# Side-chain choices in a minibinder against the phosphatase NudJ

Target, NudJ from Gammaproteobacteria: MRWYPHQTVAVVIEKPGATDHPQFLIVEEISGGQVVFNQPAGHLEANESLMQAAVREALEETAWHVELTGFVGVYQSKSTDSGECYIRNCFAARAVREDAGRKLDTDIIRTHWLSLPQLQVRQAQLRSPAVIAVIEDYLNGQVYPLSLVRNLGQA

Starting binder, 72 residues: NSDEAKDRDAQEKIMEGASKAKTLKEFLALLASLLDLADEIFERNGGKEGMLTQETIQALIKAFMDSQRRQQ

The predicted pose of the binder on its target:
Amino acid sequence: MRWYPHQTVAVVIEKPGATDHPQFLIVEEISGGQVVFNQPAGHLEANESLMQAAVREALEETAWHVELTGFVGVYQSKSTDSGECYIRNCFAARAVREDAGRKLDTDIIRTHWLSLPQLQVRQAQLRSPAVIAVIEDYLNGQVYPLSLVRNLGQA
Amino acid sequence: NSDEAKDRDAQEKIMEGASKAKTLKEFLALLASLLDLADEIFERNGGKEGMLTQETIQALIKAFMDSQRRQQ
């Protein structure tokens, strides 16, 4: 059997209208019996593109319809729970509309708009080091055109 | 009322997680999440009574203590 890493997506979603104290859409979730904080994120599913997965995960985990605005980067890490390799494909997005009546995924407690300092205070509860790393990179201007991430369909 | 629906959903998920907690550390993390939610509801209601009550918190603690006795 061939070894495969976890191929995942994540979305950096900045709160509309905040210019001097940026806040980000963060998910409070139960993982491995622990309460952790993360970007909206999840596995790539069969028959969808990375960009489709990013939009889908944002909706499922936060009830926000989003529009992707760029690509932040690829972040590789090991899970502290399982030791398994995770590849996190991180997009930036604009929050367009909240579907306020939508129920969130089972393990999602609720969402928060949090600043980088507020996440740094919670560092011990973050899902992984990628949560802060992605936001730091985004705030430093690391955002690439979506054309960097090509969906060529069937190969 | 979407705030109330979100609050109920969050509370239900926390309570479900707490019913599955196997260690004190796991339980305390979920209790902290519940208390943060209660604080937010209290502030949103202008410092008046909210959805979460001391009774709810006490019931959660009792359920966890009961589950620990059964496992011993």
């Amino acid at each position: 059997m061939r070894w495969y890493p976890h191929q995942t997506v994540a979305v950096v979603i900045e709160k509309p209208g905040a210019t001097d104290h940026p806040q980000f859409l963060i998910v409070e979730e139960i993982s491995g019996g622990q309460v952790v904080f993360n970007q909206p994120a999840g596995h790539l599913e069969a028959n969808e593109s990375l960009m489709q997965a990013a939009v889908r995960e944002a909706l499922e985990e936060t009830a926000w319809h989003v529009e992707l605005t760029g690509f932040v980067g690829v972040y590789q890490s090991k899970s502290t729970d399982s030791g398994e390799c995770y590849i996190r494909n991180c997009f930036a997005a604009r929050a367009v509309r909240e579907d306020a009546g939508r129920k969130l995924d089972t393990d999602i407690i609720r969402t928060h708009w949090l600043s980088l300092p507020q996440l740094q205070v919670r560092q011990a509860q973050l899902r992984s080091p990628a949560v802060i790393a992605v936001i730091e990179d985004y705030l430093n201007g690391q955002v690439y055109p979506l054309s960097l991430v090509r969906n060529l369909g069937q190969a | 009322n979407s705030d109330e629906a979100k609050d109920r959903d969050a509370q239900e998920k926390i309570m479900e997680g707490a019913s599955k907690a196997k260690t004190l550390k796991e339980f305390l993390a979920l209790l902290a999440s519940l208390l943060d939610l209660a604080d937010e509801i209290f502030e949103r209601n202008g410092g008046k009574e909210g959805m979460l009550t001391q009774e709810t918190i006490q019931a959660l603690i009792k359920a966890f203590m009961d589950s620990q006795r059964r496992q011993q």

The site on NudJ spans Glu28 to Val35, where strand residues flank a loop at Gly32 and Gly33, and Glu98 to His112, where a loop leads into the strand bearing Ile109 and Arg110. Helices 1 and 2 of the binder face this surface.

All structures and mutation effects here are inferred from computer predictions rather than measured. Every mutation is in the binder, and each variant is compared with the reference, the best design so far. The starting binder remains the reference until a variant improves on it.

## 1. Ile14Phe

Q: Ile14, in helix 1, rests against target Ile109. Is Ile14Phe likely to be harmful to binding?

A: Yes, likely very harmful. The binder can no longer be placed reliably on NudJ. A rigid aromatic ring may be too large for the space beside target Ile109.

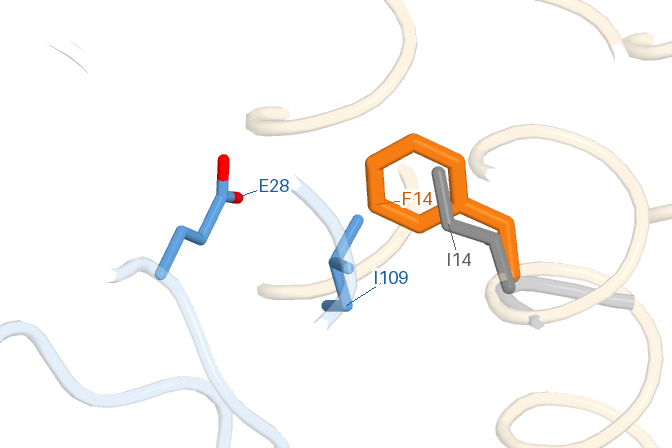
Ile14Phe near target Glu28 and Ile109, with the old side chain gray, the new one orange and target residues blue. In every panel, a dashed line is a polar contact in that particular model; the description keeps to bonds found in a majority of the models.

## 2. Lys13Glu

Q: Lys13, in helix 1, hydrogen-bonds to the target backbone at Leu104, Asp105 and Ile108, and lies against Thr106 and Ile108. Does the Lys13Glu variant bind less well than the reference?

A: Yes, it is predicted to bind far less well, and its position becomes uncertain. Lysine can donate hydrogen bonds to backbone carbonyl oxygens, which a negatively charged glutamate would probably repel.

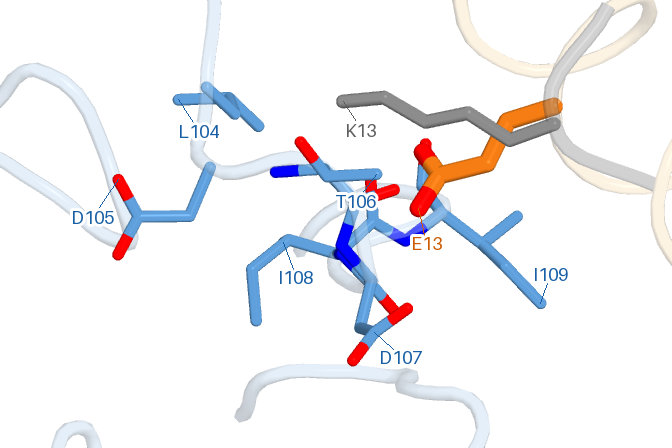
Lys13Glu overlaid on the reference pose, with target Leu104 through Ile109.

## 3. Glu26Tyr

Q: Glu26, in helix 2, touches target Gly33. What verdict describes the predicted binding consequence of Glu26Tyr?

A: Decline. The drop is large, and no dependable complex emerges. Glycines offer mostly backbone, so this target loop may have no pocket for a bulky ring.

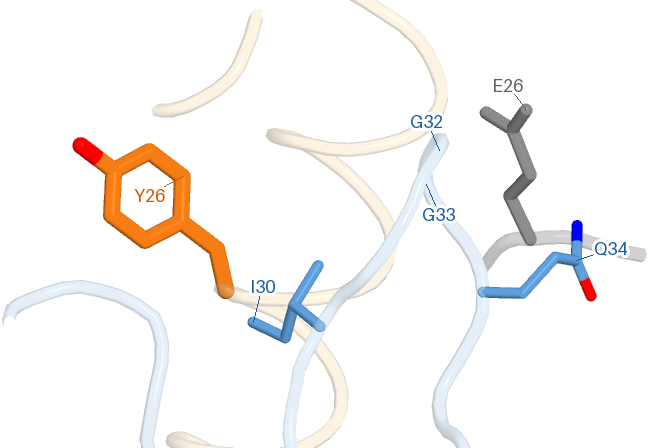
Glu26Tyr overlaid on the reference pose, with target Ile30, Gly32, Gly33 and Gln34.

## 4. Glu26Lys

Q: Glu26Lys reverses the charge of the same residue facing target Gly33. What is the predicted consequence for target engagement?

A: Probably much weaker engagement. The binder's placement is too doubtful to assign contacts. Lysine's length or its positive charge may suit this loop poorly.

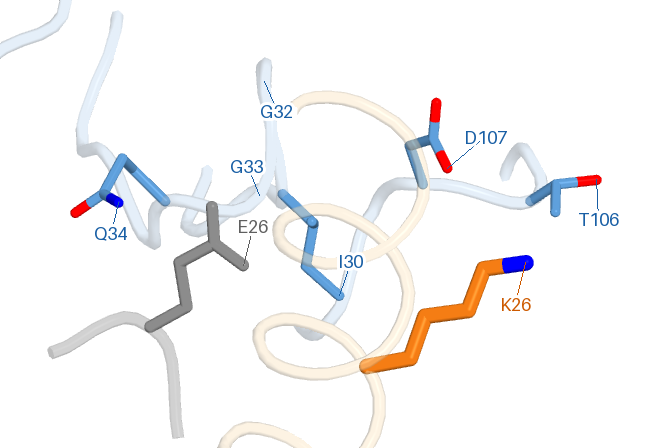
Glu26Lys overlaid on the reference pose, with target Ile30, Gly32 through Gln34, Thr106 and Asp107.

## 5. Lys13Ile

Q: Lys13Ile puts a branched hydrocarbon in place of the lysine bonded to the target's Leu104 to Ile108 loop. Does this variant hold on more tightly?

A: Seemingly not; its predicted grip loosens. No clear binding arrangement appears, plausibly because isoleucine's side chain cannot hydrogen-bond to the loop.

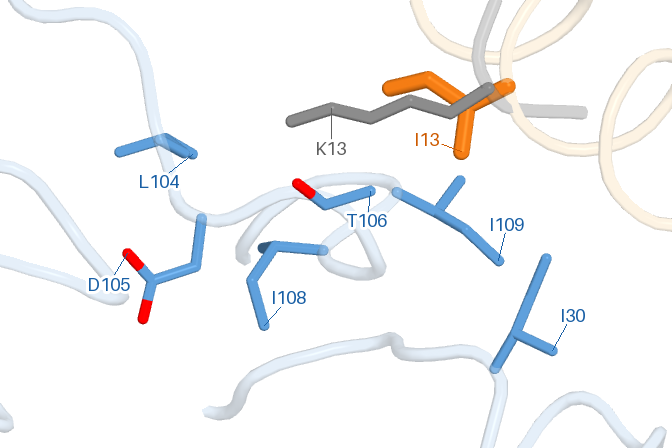
Lys13Ile with target Ile30, Leu104 through Thr106, Ile108 and Ile109.

## 6. Lys13Met

Q: Lys13 also lies along target Thr106 and Ile108, and methionine has a similar long, unbranched shape. Is Lys13Met likely to be harmful to binding?

A: Yes, likely very harmful. The docking is again unresolved. Together, the replacements at this position suggest that the target loop needs lysine's charged amino group, and that shape alone is insufficient.

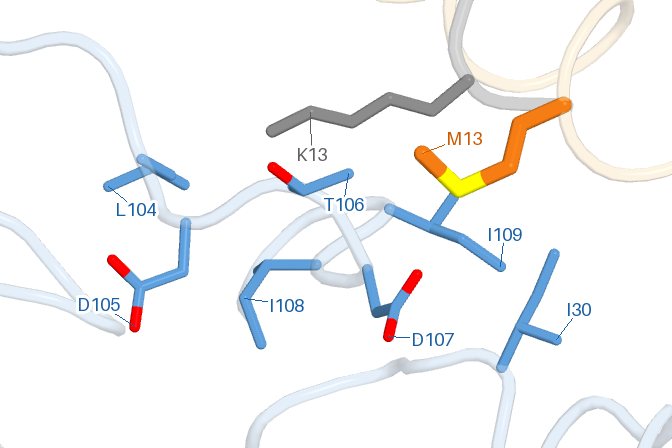
Lys13Met with target Ile30 and Leu104 through Ile109.

## 7. Ala10Phe

Q: Ala10, in helix 1, nestles against target Ile109 and Arg110. Does the Ala10Phe variant bind less well than the reference?

A: Yes, far less well in the prediction, which yields no trustworthy complex. Alanine's methyl group probably lets the helix lie close to the target strand, whereas a phenyl ring would push them apart.

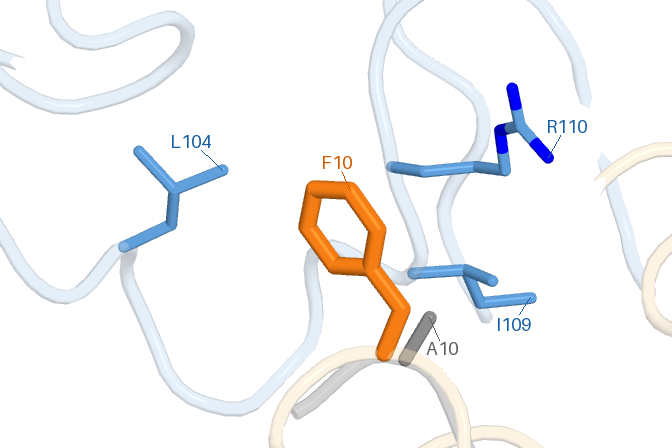
Ala10Phe with target Leu104, Ile109 and Arg110.

## 8. Glu26Gln

Q: Glu26Gln turns the carboxylate of the residue beside target Gly33 into an amide. What verdict describes the predicted binding consequence?

A: Improvement. The gain is large, and this variant becomes the reference. Gln26 still touches target Gly33, and binder Ala29 now meets target Val35. Glutamine keeps glutamate's size but is neutral and can donate hydrogen bonds, which may suit exposed backbone better than a charge or a ring does.

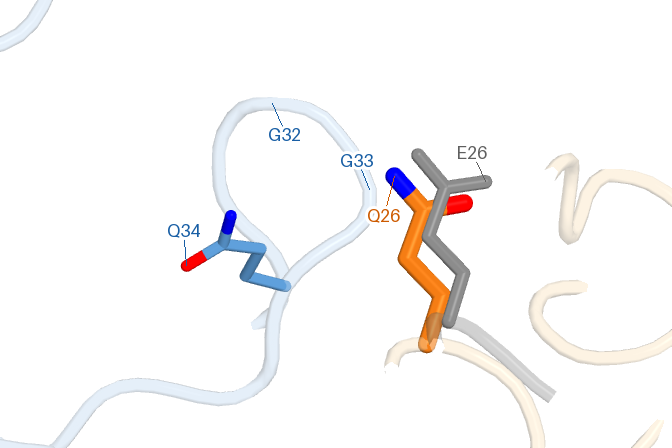
Glu26Gln with target Gly32, Gly33 and Gln34.

## 9. Glu40Gly

Q: Glu40, in helix 2, forms a salt bridge with target Arg110. What is the predicted consequence of Glu40Gly for target engagement?

A: Probably weaker engagement. Gly40 makes no lasting contact with the target. The lost salt bridge is not necessarily the cause, since glycine removes the whole side chain and may also destabilize the helix.

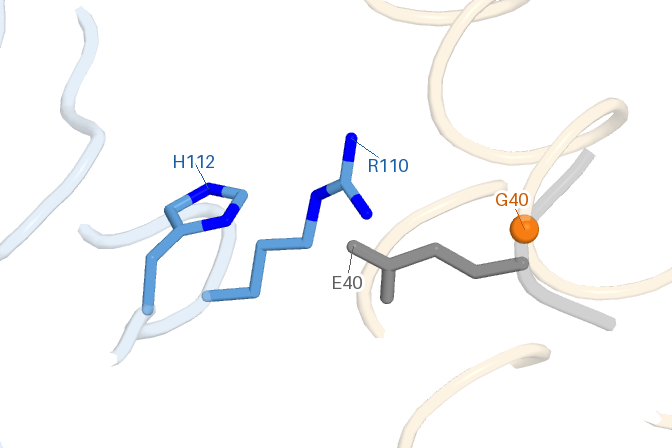
Glu40Gly with target Arg110 and His112.

## 10. Ala29Ser

Q: Ala29, in helix 2, sits against target Val35. Does the Ala29Ser variant hold on more tightly?

A: Seemingly yes; predicted binding improves, and the reference now carries Glu26Gln + Ala29Ser. Ser29 contacts target Gln34 and hydrogen-bonds to the backbone of Val35. Nearby, binder Lys25 meets target Gln34, binder Gln26 hydrogen-bonds to the backbone of target Gly32, and binder Ser33 touches target Val35. The small hydroxyl group appears to settle helix 2 along this stretch.

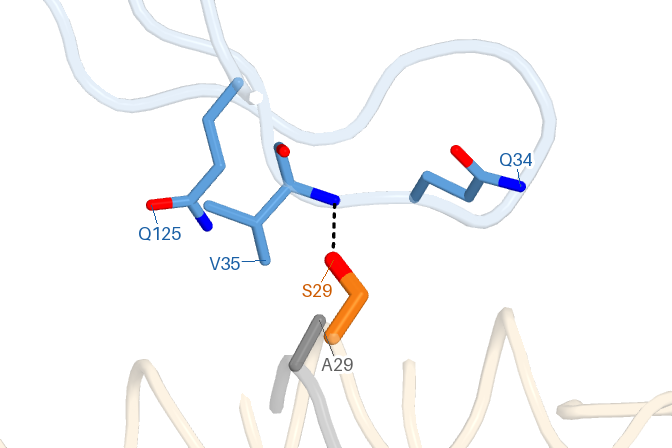
Ala29Ser with target Gln34, Val35 and Gln125.

## 11. Asp9Ala

Q: Asp9, in helix 1, has no consistent partner on the target. Is Asp9Ala likely to be harmful to binding?

A: No, likely neutral, and the reference stays. Ala9 has no regular partner either, which probably explains the tolerance. Binder Lys13 loses its contact with target Thr106 at no evident cost.

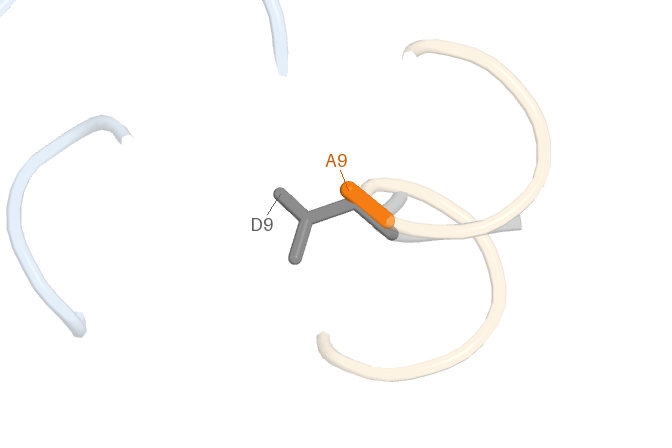
Asp9Ala, with no target residue near enough to draw.

## 12. Leu30Met

Q: Leu30, in helix 2, presses against target Ile30 and Val35. Does the Leu30Met variant bind less well than the reference?

A: No, it is predicted to bind about as well, and it is not carried forward. Met30 reaches the same target residues, suggesting that this hydrophobic patch accepts another nonpolar side chain of similar size.

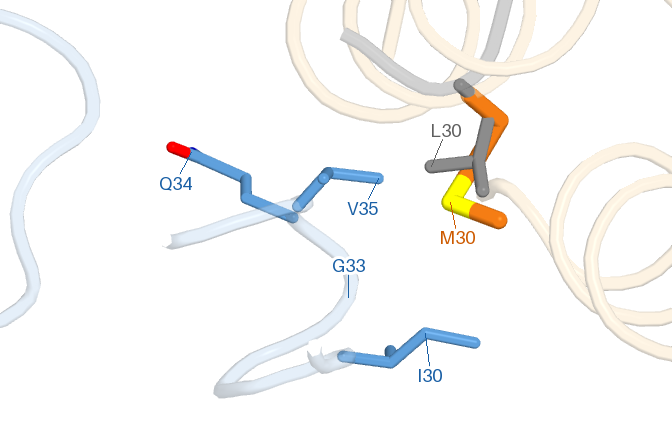
Leu30Met with target Ile30, Gly33, Gln34 and Val35.

## 13. Lys25Met

Q: Lys25, in helix 2, lies against target Gln34. What verdict describes the predicted binding consequence of Lys25Met?

A: Decline. It is steep, and the complex is too uncertain for contacts to explain it. Lysine's charged tip may suit the polar surroundings of target Gln34 better than a hydrophobic group does.

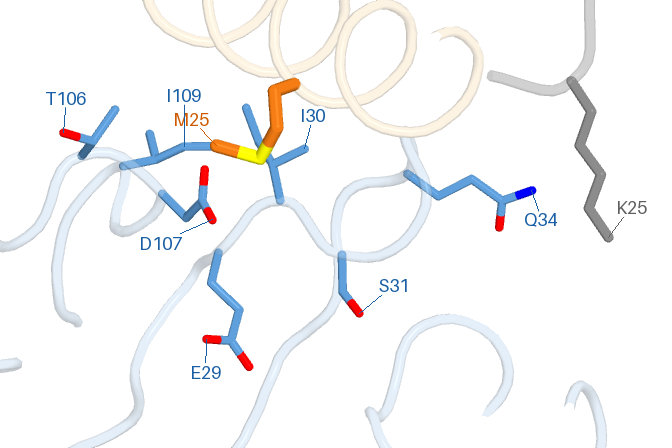
Lys25Met overlaid on the reference pose, with target residues including Glu29, Ser31, Gln34 and Asp107.

## 14. Leu37Tyr

Q: Leu37, in helix 2, leans on target Arg110. What is the predicted consequence of Leu37Tyr for target engagement?

A: Probably much weaker engagement. Tyr37 still contacts target Arg110, but binder Lys13 no longer rests against target Ile108. The larger ring may disturb how the helices sit, although the contacts alone do not explain so large a drop.

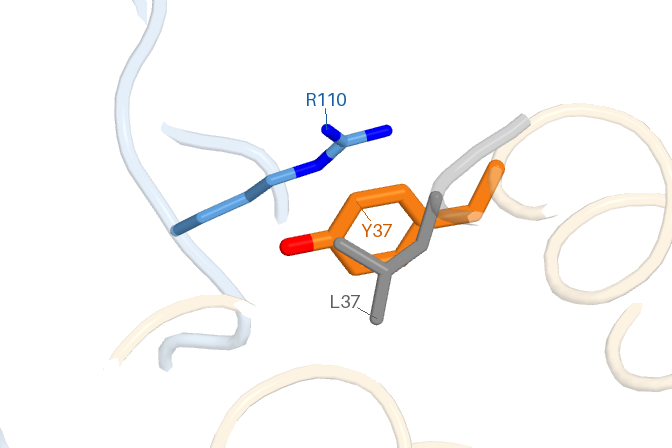
Leu37Tyr with target Arg110.

## 15. Glu40Tyr

Q: Glu40Tyr replaces the salt-bridge partner of target Arg110 with an aromatic residue. Does this variant hold on more tightly?

A: Seemingly not; its predicted grip stays similar, and the reference keeps Glu40. Tyr40 only grazes target Arg110, so the salt bridge looks dispensable. The decline with glycine more likely reflects a floppier helix or the absence of any side chain.

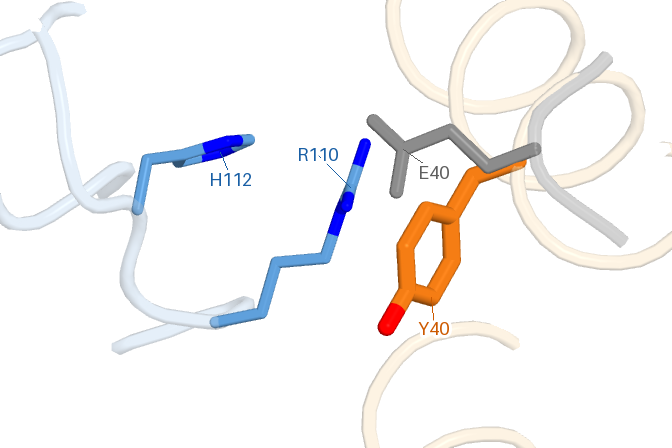
Glu40Tyr with target Arg110 and His112.

## 16. Lys25Ala

Q: Lys25Ala trims the side chain lying against target Gln34 to a methyl group. Is it likely to be harmful to binding?

A: Yes, likely harmful. Ala25 scarcely reaches target Gln34. Binder Gln26 picks up contact with that residue, while binder Ala10 loses contact with target Arg110. Since alanine and methionine both fare worse, lysine probably contributes through its charged end as well as its reach.

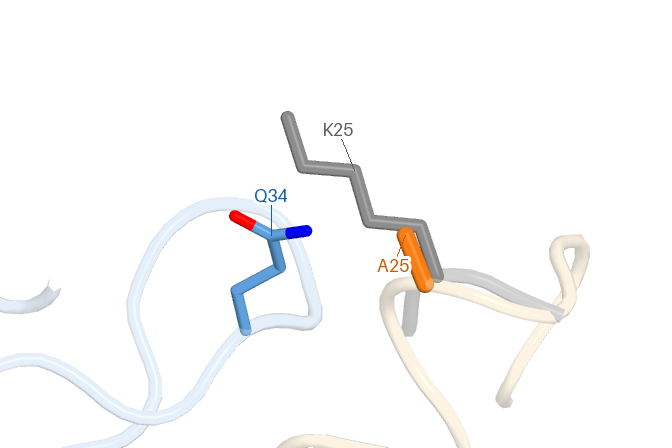
Lys25Ala with target Gln34.

## 17. Gln26Phe

Q: Gln26 hydrogen-bonds to the backbone of target Gly32 and touches Gly33. Does the Gln26Phe variant bind less well than the reference?

A: Yes, it is expected to bind far less well, and no convincing placement is found. Phenylalanine cannot supply the amide's hydrogen bond and, like tyrosine, may be too bulky for the loop.

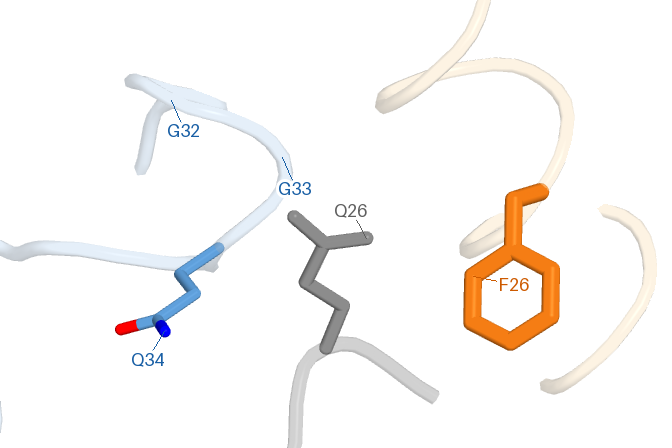
Gln26Phe overlaid on the reference pose, with target Gly32, Gly33 and Gln34.

## 18. Gly17Ser

Q: Gly17, in helix 1, makes only glancing contact with target Ile30. What verdict describes the predicted binding consequence of Gly17Ser?

A: None. The variant fares about the same, so the reference stays. Ser17 likewise just brushes target Ile30, and there seems to be room for it. Binder Lys13 stops resting against target Ile108, which suggests that this loss alone does not account for the Leu37Tyr result.

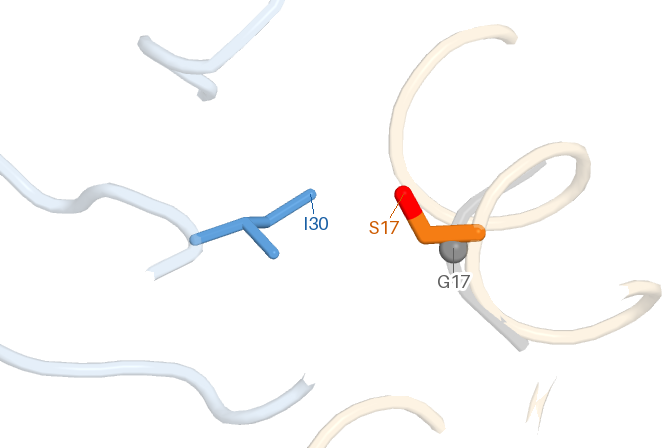
Gly17Ser with target Ile30.

## The overall best design

The best design is Glu26Gln + Ala29Ser. It is predicted to bind far better than the starting binder, and its interface is modelled with confidence.

Final sequence: NSDEAKDRDAQEKIMEGASKAKTLKQFLSLLASLLDLADEIFERNGGKEGMLTQETIQALIKAFMDSQRRQQ

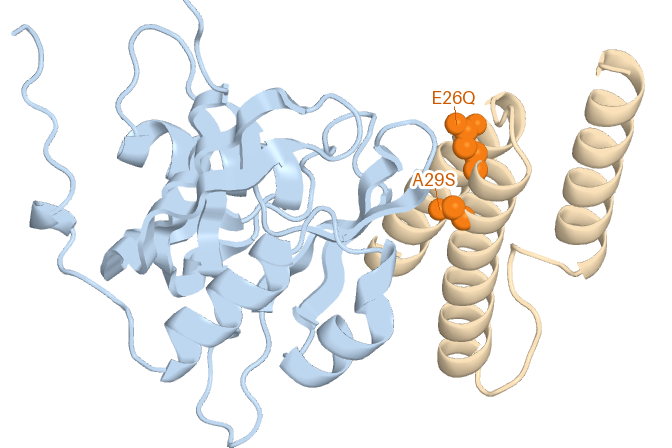
The whole final complex, with NudJ pale blue, the binder pale orange and the changed side chains, Gln26 and Ser29, as orange spheres.

## What NudJ wants from a binder

On helix 1, the predictions favor lysine at position 13, which in the final design hydrogen-bonds to the backbone of target Asp105 and Ile108. Beside it, a small Ala10 and an aliphatic Ile14 fit against target Ile109.

On helix 2, they favor polar side chains facing target Gly32 to Val35: lysine at 25, a neutral amide at 26 and a small hydroxyl at 29. Position 30 takes leucine or methionine against target Ile30 and Val35, and leucine at 37 suits target Arg110. Binder Lys6 pairs with target Glu98 and binder Ser33 hydrogen-bonds to target Glu28, but no variant tests their importance. Binder positions 9, 17 and 40 tolerate alanine, serine and tyrosine, respectively.

The predictions argue against aromatic rings at binder positions 10, 14, 26 and 37, a charge at 26, glycine at 40, and giving up the lysine at 13 or 25.